Engineer: The target is a MarR family transcriptional regulator from the Terrabacteria group.

Target sequence: MPRMAGRILGWLLVSETPHVALQDVAEILHASKGSISTMSRLLMRMGLIERVSLPGERRDYIRLKPGSWSEWFATEAVKIGALRQLAEHGLELLESKSSVSRDRLVEMRDLFAFLEQEYPVLLERWKKKRR

Starting minibinder: SSFEDIEDGFQKFFINYLIGNIAYLSIRLELIKDSNPELGKKIQKQIDGAKKLLNAYENDDDDVDDKDIDEYIDDMFNEEVDKEIEEELKKLSQ

This is the structural model for those sequences.
């Protein structure tokens, strides 16, 4: 059940314990262990949660990764670079054309290049304030 | 106000995440497909995986089993292809 990813994430955000066994999540959410395992993999690939092996524990546990939201945002912010690259490609196609056509692509390129440069700076300021 | 509201919010979050990834990968495909058609095919496989995940999410399709979903995840999140894309884009920006 694809909706299970949102239910798992919601539960981990409100849970009183820092990590939860997969079986316990399945019971709480009234879901199959297979569905919980598969949707947990999606959340792991997004960088939001991680699997935890606890000493002396046989069960698999999951938790929100410490700093997961800032790491997720950092990953998403890199994707803005694709728009900068698309604008640069368009500028290459128009090298011998009028400056009017280029102005729109230059504005696009400049904005996304600026955001691409500034996002890591913003995230570092946030991390320092959290300390 | 309720836990259901939180769940609904995160469902929209995931749908938008998948849509954004499809758009992102589609831009990369456009930049690469002419200079490196073989890598373009690999990017298309990532796009197809993301589209299948999106379709499963939007339709809440009970006929799609966990094995199928795992395959879509593996197709979409291919780290080796991601590395090839980054290297190719560096060459194209020379």
């Amino acid at each position: 059940m694809p909706r299970m990813a949102g239910r798992i994430l919601g539960w981990l955000l409100v849970s009183e314990t820092p990590h939860v066994a997969l079986q316990d999540v399945a019971e709480i959410l009234h879901a199959s262990k297979g569905s919980i395992s598969t949707m947990s993999r999606l959340l792991m690939r997004m960088g939001l949660i991680e699997r935890v092996s606890l000493p002396g524990e046989r069960r698999d546990y999951i938790r929100l990764k410490p700093g997961s939201w800032s790491e997720w945002f950092a990953t998403e912010a890199v994707k803005i670079g694709a728009l900068r690259q698309l604008a640069e490609h368009g500028l290459e196609l128009l090298e011998s054309k009028s400056s009017v056509s280029r102005d729109r692509l230059v504005e696009m390129r400049d904005l996304f290049a600026f955001l691409e440069q500034e996002y890591p700076v913003l995230l570092e300021r946030w991390k320092k304030k959290r300390r | 106000s309720s836990f259901e509201d939180i769940e609904d919010g995160f469902q929209k979050f995931f749908i938008n995440y998948l849509i954004g990834n499809i758009a992102y990968l589609s831009i990369r495909l456009e930049l690469i497909k002419d200079s490196n058609p073989e890598l373009g095919k690999k990017i298309q496989k990532q796009i197809d995986g993301a589209k299948k995940l999106l379709n499963a999410y939007e339709n809440d399709d009970d006929d799609v089993d966990d094995k199928d979903i795992d395959e879509y995840i593996d197709d979409m999140f291919n780290e080796e292809v991601d590395k090839e894309i980054e290297e190719e884009l560096k060459k194209l920006s020379q």

Analyst: Every structure and binding outcome here is a computed prediction, not a measurement.

Engineer: What happens when the binder takes Y24H/Y57F?

Analyst: The modelled interface improves, and this becomes the incumbent. In helix 2, removing the hydroxyl at position 57 costs a hydrogen bond to the backbone of target P2, but the ring keeps target P2 and L42 and adds A5. Phenylalanine plausibly suits that nonpolar patch. In helix 1, the smaller H24 stays against target K79 but leaves A82. Neither mutation can be credited alone.

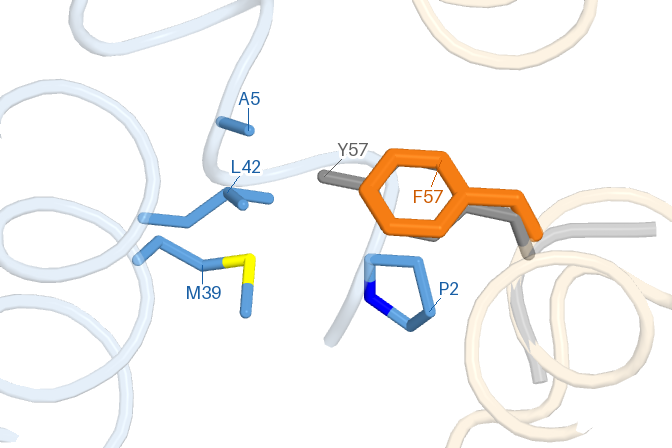
Binder Y57F beside target P2, A5, M39 and L42, with the old side chain gray, the new one orange and target residues blue. Throughout, dashed lines are the polar contacts of just the one model drawn; the discussion ignores those that don't recur across predictions.

Engineer: With those carried forward, how does H24R/F77M fare?

Analyst: It scores far below the incumbent and is dropped. Arginine at 24 lies against target K79, as histidine does. At loop position 77, methionine keeps the packing and backbone hydrogen bond with target R45 but loses L42, and binder D70 separates from target T38. A flexible chain may cover this surface less well than a broad ring, though the arginine could also contribute.

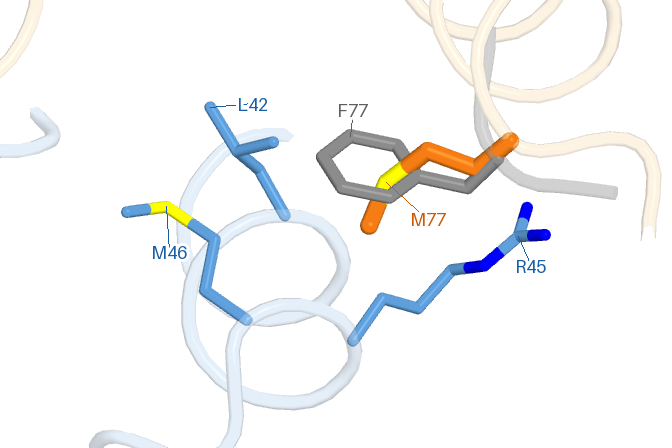
Binder F77M with target L42, R45 and M46.

Engineer: What about Y17D/L18F, both in helix 1?

Analyst: That design is predicted to bind better and becomes the incumbent. Y17 rests against target M46, W72 and E76. Aspartate keeps M46, hydrogen bonds to W72 and forms a salt bridge with target K79, which may offset sitting near the negative E76. Leucine at 18 has no steady partner, whereas the larger phenylalanine reaches target L42. Binder R28 also gains target A82 and a hydrogen bond to the V78 backbone, so the benefit has several possible sources.

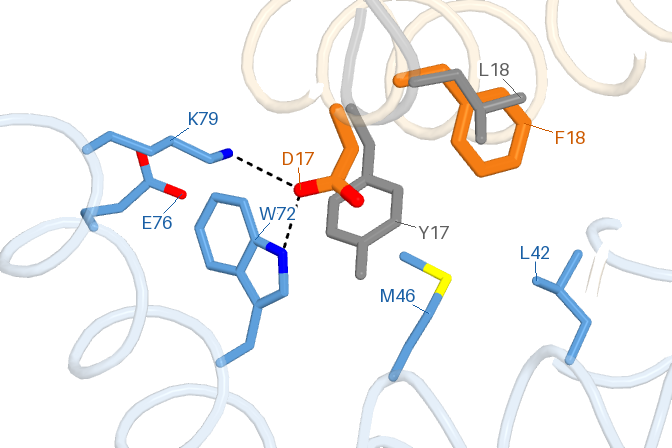
Binder Y17D/L18F among target L42, M46, W72, E76 and K79.

Engineer: Building on that, what does F3W/L89V do?

Analyst: Predicted binding is about the same, so the incumbent stays. Either ring at position 3 in helix 1 meets target V14, and either branched side chain at 89 in helix 4 meets target Q85. The sizes change without changing the partners.

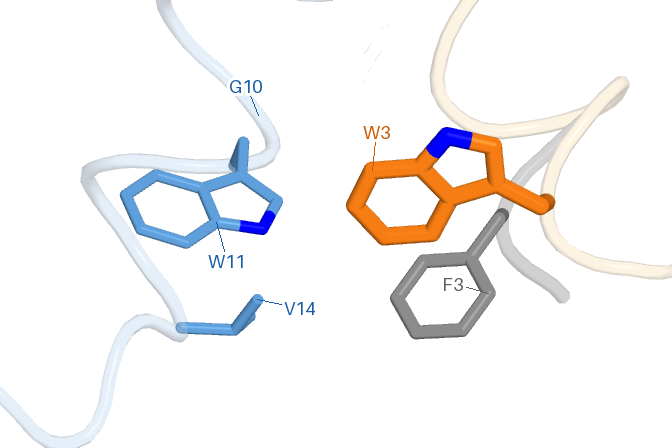
Binder F3W near target G10, W11 and V14.

Engineer: And D17E/F18M?

Analyst: The modelled interface deteriorates. Glutamate retains the aspartate's interactions, including the salt bridge to target K79, and adds packing against W72. Methionine at 18 loses the ring's hold on target L42. That points to F18 as useful, although this step cannot exclude a cost from the longer acid.

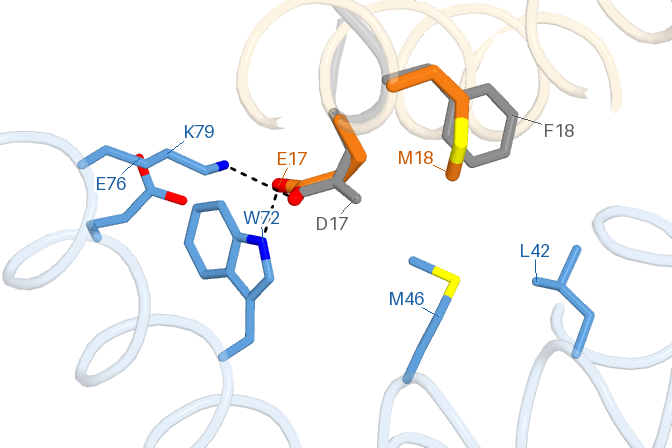
Binder D17E/F18M with target L42, M46, W72, E76 and K79.

Engineer: How does E7Q/Q11K turn out, earlier in helix 1?

Analyst: It is expected to reduce affinity. Binder E7 forms salt bridges with target R3 and R7, while neutral glutamine only rests against R7. Lysine at 11 loses the glutamine's contact with R3. Binder D8 also loses its bridge to R3, though D60 gains one. Removing an acid and adding a base probably makes a poorer match for these arginines.

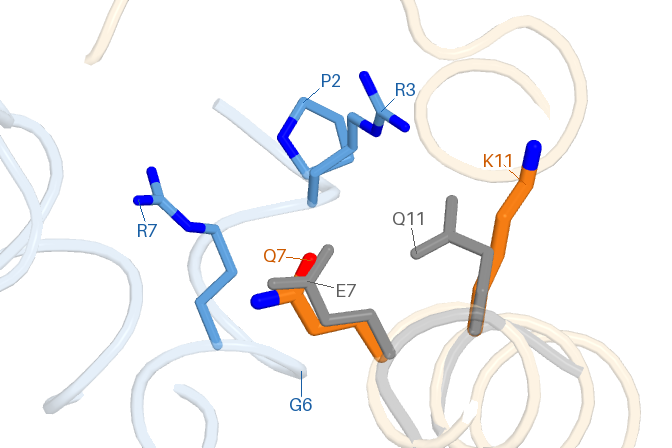
Binder E7Q/Q11K beside target P2, R3, G6 and R7.

Engineer: What comes of D65N/S93K?

Analyst: It scores about level with the incumbent and is not kept. Loop position 65 only grazes target M1, as acid or amide. In helix 4, S93 has no steady contact, and lysine there brings a positive charge near target R84. Any repulsion has no evident net cost.

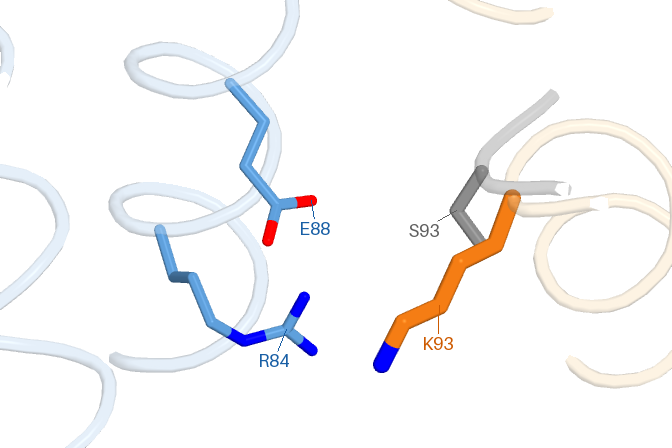
Binder S93K near target R84 and E88.

Engineer: And the step with D60E/D66R?

Analyst: Expected affinity is essentially unchanged, and the incumbent stays. At loop position 60, the longer glutamate adds a salt bridge to the existing contact with target R3. In helix 3, arginine at 66 keeps target M1 and G34 and extends to T38. The added contacts bring no overall gain, and they do not reveal why.

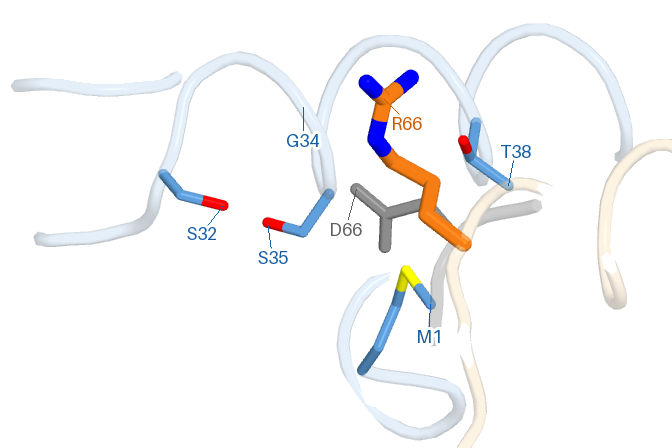
Binder D66R with target M1, S32, G34, S35 and T38.

Engineer: What do the loop mutations D61F/F77Q do?

Analyst: The modelled interface deteriorates sharply. Position 61 only brushes target P2 either way. F77, however, covers target L42, R45 and M46 and hydrogen bonds to R45 through its backbone, while glutamine hardly reaches R45. Binder D17 loses target M46 and binder F18 loses target L42, despite new packing by binder F3 and F14. The polar replacement seems to unsettle a shared hydrophobic cluster.

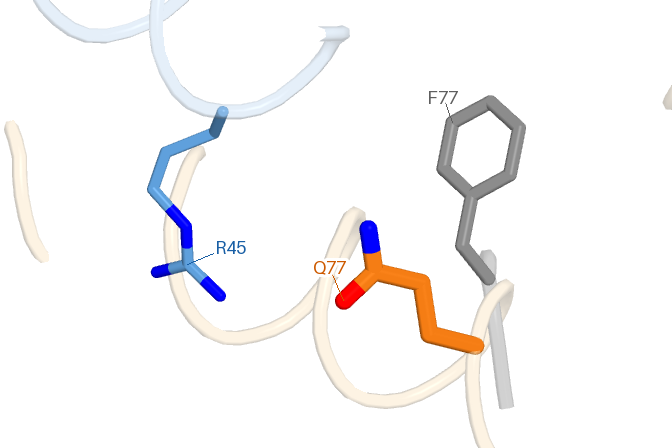
Binder F77Q beside target R45, with the old binder laid onto the new pose.

Engineer: How about E7M/A56R?

Analyst: It is predicted to bind far worse. Methionine lies along target R7, G10 and W11, but cannot make the glutamate's salt bridges to R3 and R7. Binder D8 loses its R3 bridge too, although E4 gains one to R7. Position 56 in helix 2 remains at the fringe of target P2. Together with the E7Q step, this suggests that charge at position 7 matters more than extra nonpolar contact.

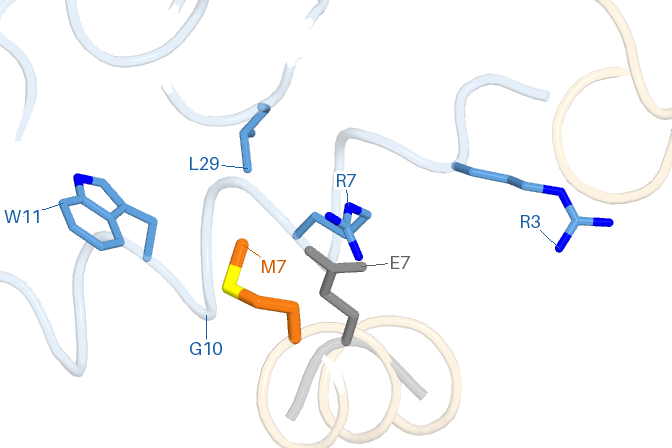
Binder E7M among target R3, R7, G10, W11 and L29.

Engineer: What is the result of F18Y/I73L?

Analyst: It scores far below the incumbent. With a hydroxyl added, the ring at 18 only skims target L42. In helix 3, leucine at 73 keeps L42 but exchanges packing against target R45 for a backbone hydrogen bond. Binder D74 also loses its salt bridge to target R41, and binder D17 leaves target M46. The fit around L42 may be too exact for even conservative mutations, though either one could be responsible.

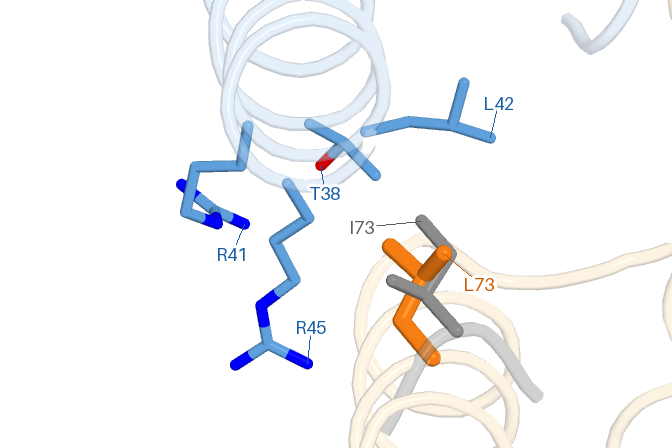
Binder I73L with target T38, R41, L42 and R45.

Engineer: And G20E/I27V in helix 1?

Analyst: This pair is expected to reduce affinity. Glycine at 20 scarcely meets target K79. Glutamate bridges to it, but puts another negative charge near target E76, where binder D17 already sits. The shorter V27 still touches target A82 and L86, while binder R28 loses A82 and its bond to the V78 backbone. Crowded acids or looser packing could explain the decline.

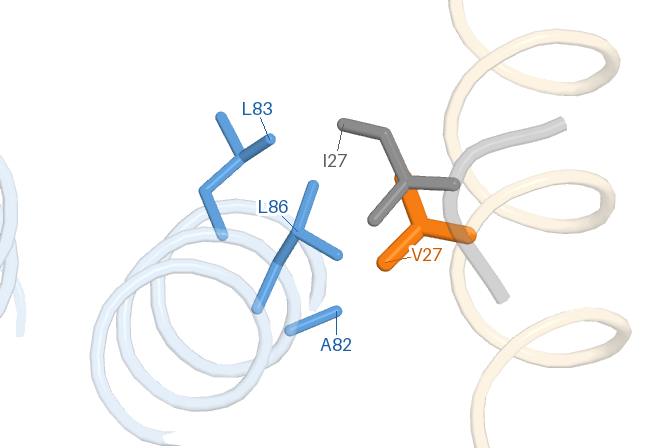
Binder I27V beside target A82, L83 and L86.

Engineer: Where does H24F/I27G land?

Analyst: Below the incumbent. Phenylalanine at 24 adds target V78 and A82 to the histidine's contact with K79. Glycine at 27, though, gives up A82 and nearly all contact with target L86, and binder R28 again loses its bond to target V78. Losing the isoleucine may outweigh the added ring, and glycine also tends to destabilize helices.

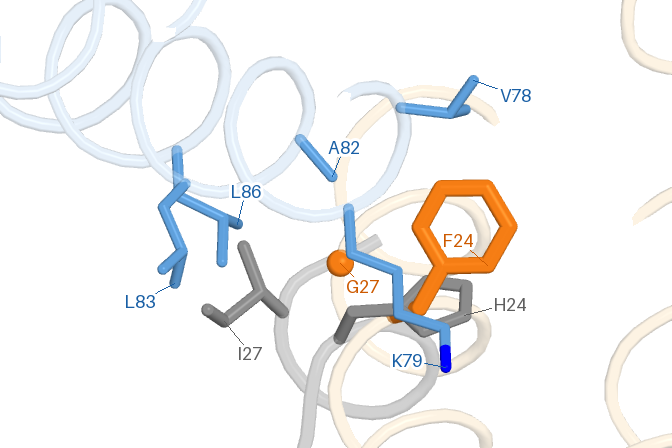
Binder H24F/I27G with target V78, K79, A82, L83 and L86.

Engineer: What does F13L/F77M give?

Analyst: Predicted binding is far worse. Leucine at 13 in helix 1 still meets target W69 and W72, but methionine at 77 keeps only target R45, losing L42 and M46. Binder F18 also leaves L42, and D17 loses its hydrogen bond to W72. Each step replacing F77 has fallen steeply with a different accompanying mutation, which strongly implicates that ring without isolating it.

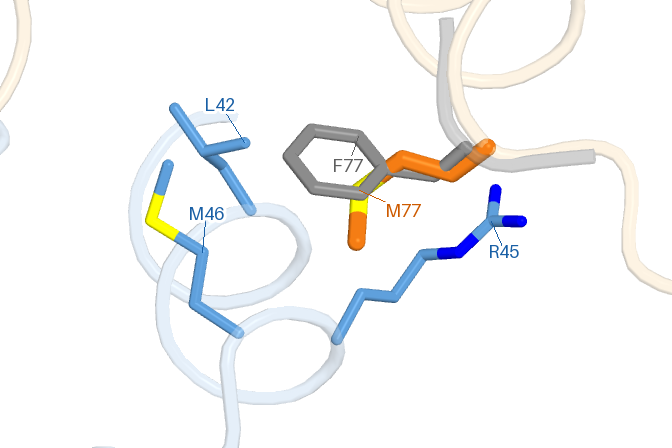
Binder F77M near target L42, R45 and M46.

Engineer: And F13I/D17I?

Analyst: It is expected to reduce affinity greatly. Isoleucine at 13 makes no steady contact, where phenylalanine reaches target W69 and W72. Isoleucine at 17 sits against target M46 and W72, but cannot supply the hydrogen bond to W72 or the salt bridge to K79. This region appears to need reach and polar partners as well as hydrophobic surface.

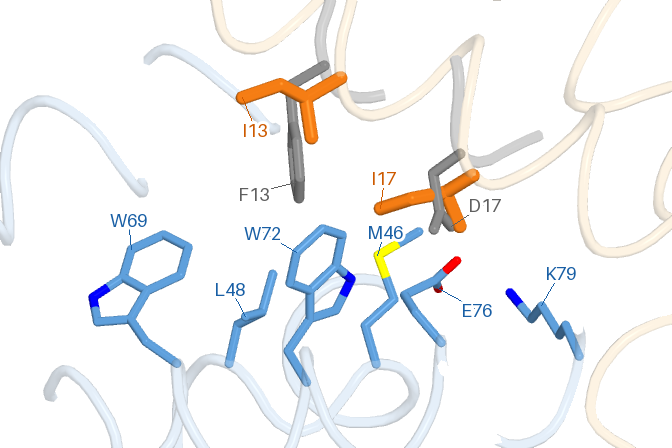
Binder F13I/D17I among target M46, L48, W69, W72, E76 and K79.

Engineer: How does F10Y/L31Y compare?

Analyst: The modelled interface deteriorates. Both positions lie in helix 1. Tyrosine at 10 keeps target G6, L9, G10 and L13 but loses W69, and binder Q11 leaves target R3. Tyrosine at 31 meets target Q85 and H89, just as leucine does. A hydroxyl may be poorly accommodated in the nonpolar site around position 10, though added bulk at 31 could also matter.

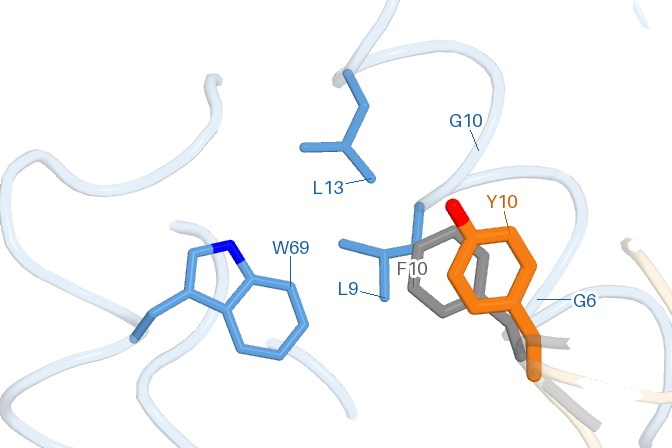
Binder F10Y with target G6, L9, G10, L13 and W69.

Engineer: Which design is best overall?

Analyst: The incumbent carrying Y17D/L18F/Y24H/Y57F. It is predicted to bind far better than the starting design, and its interface is modelled with confidence.

Final sequence: SSFEDIEDGFQKFFINDFIGNIAHLSIRLELIKDSNPELGKKIQKQIDGAKKLLNAFENDDDDVDDKDIDEYIDDMFNEEVDKEIEEELKKLSQ

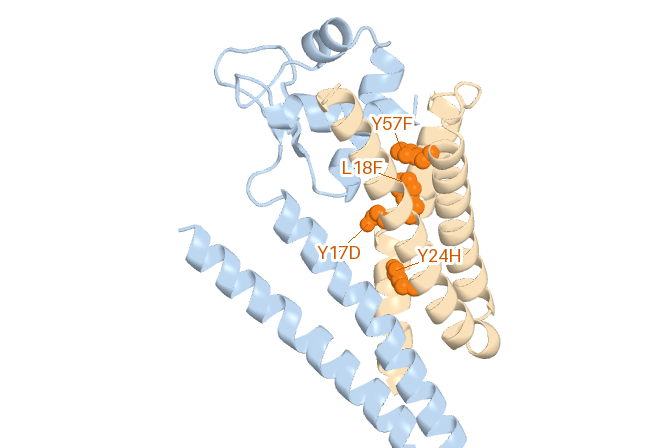
The whole final complex, with the target pale blue, the binder pale orange and the side chains changed by Y17D/L18F/Y24H/Y57F as orange spheres.

Engineer: What does this target want from a binder?

Analyst: The predictions favor nonpolar packing bordered by matched charges, though the paired mutations make each position's role an inference. Binder F18, F57, I73 and F77 gather around target L42, with the strongest case for phenylalanine at 77. Along helix 1, the favored design has F10 against target L9, L13 and W69, F13 against W69 and W72, and I27 against A82 and L86.

For charge, they favor glutamate at 7 facing target R3 and R7, and aspartate at 17 linking target W72 and K79. Binder F14 also packs against target L43 and M46, and binder D70 and D74 pair with target R41, but no step varies them.

The predictions argue against methionine or glutamine at 77, methionine at 18, tyrosine at 10 or 18, glycine at 27, and removing the acids at 7 or 17. The mutations tried at 3, 60, 65, 66, 89 and 93 make little net difference, so preserving the central rings and salt bridges appears more valuable than adding contacts at the edges.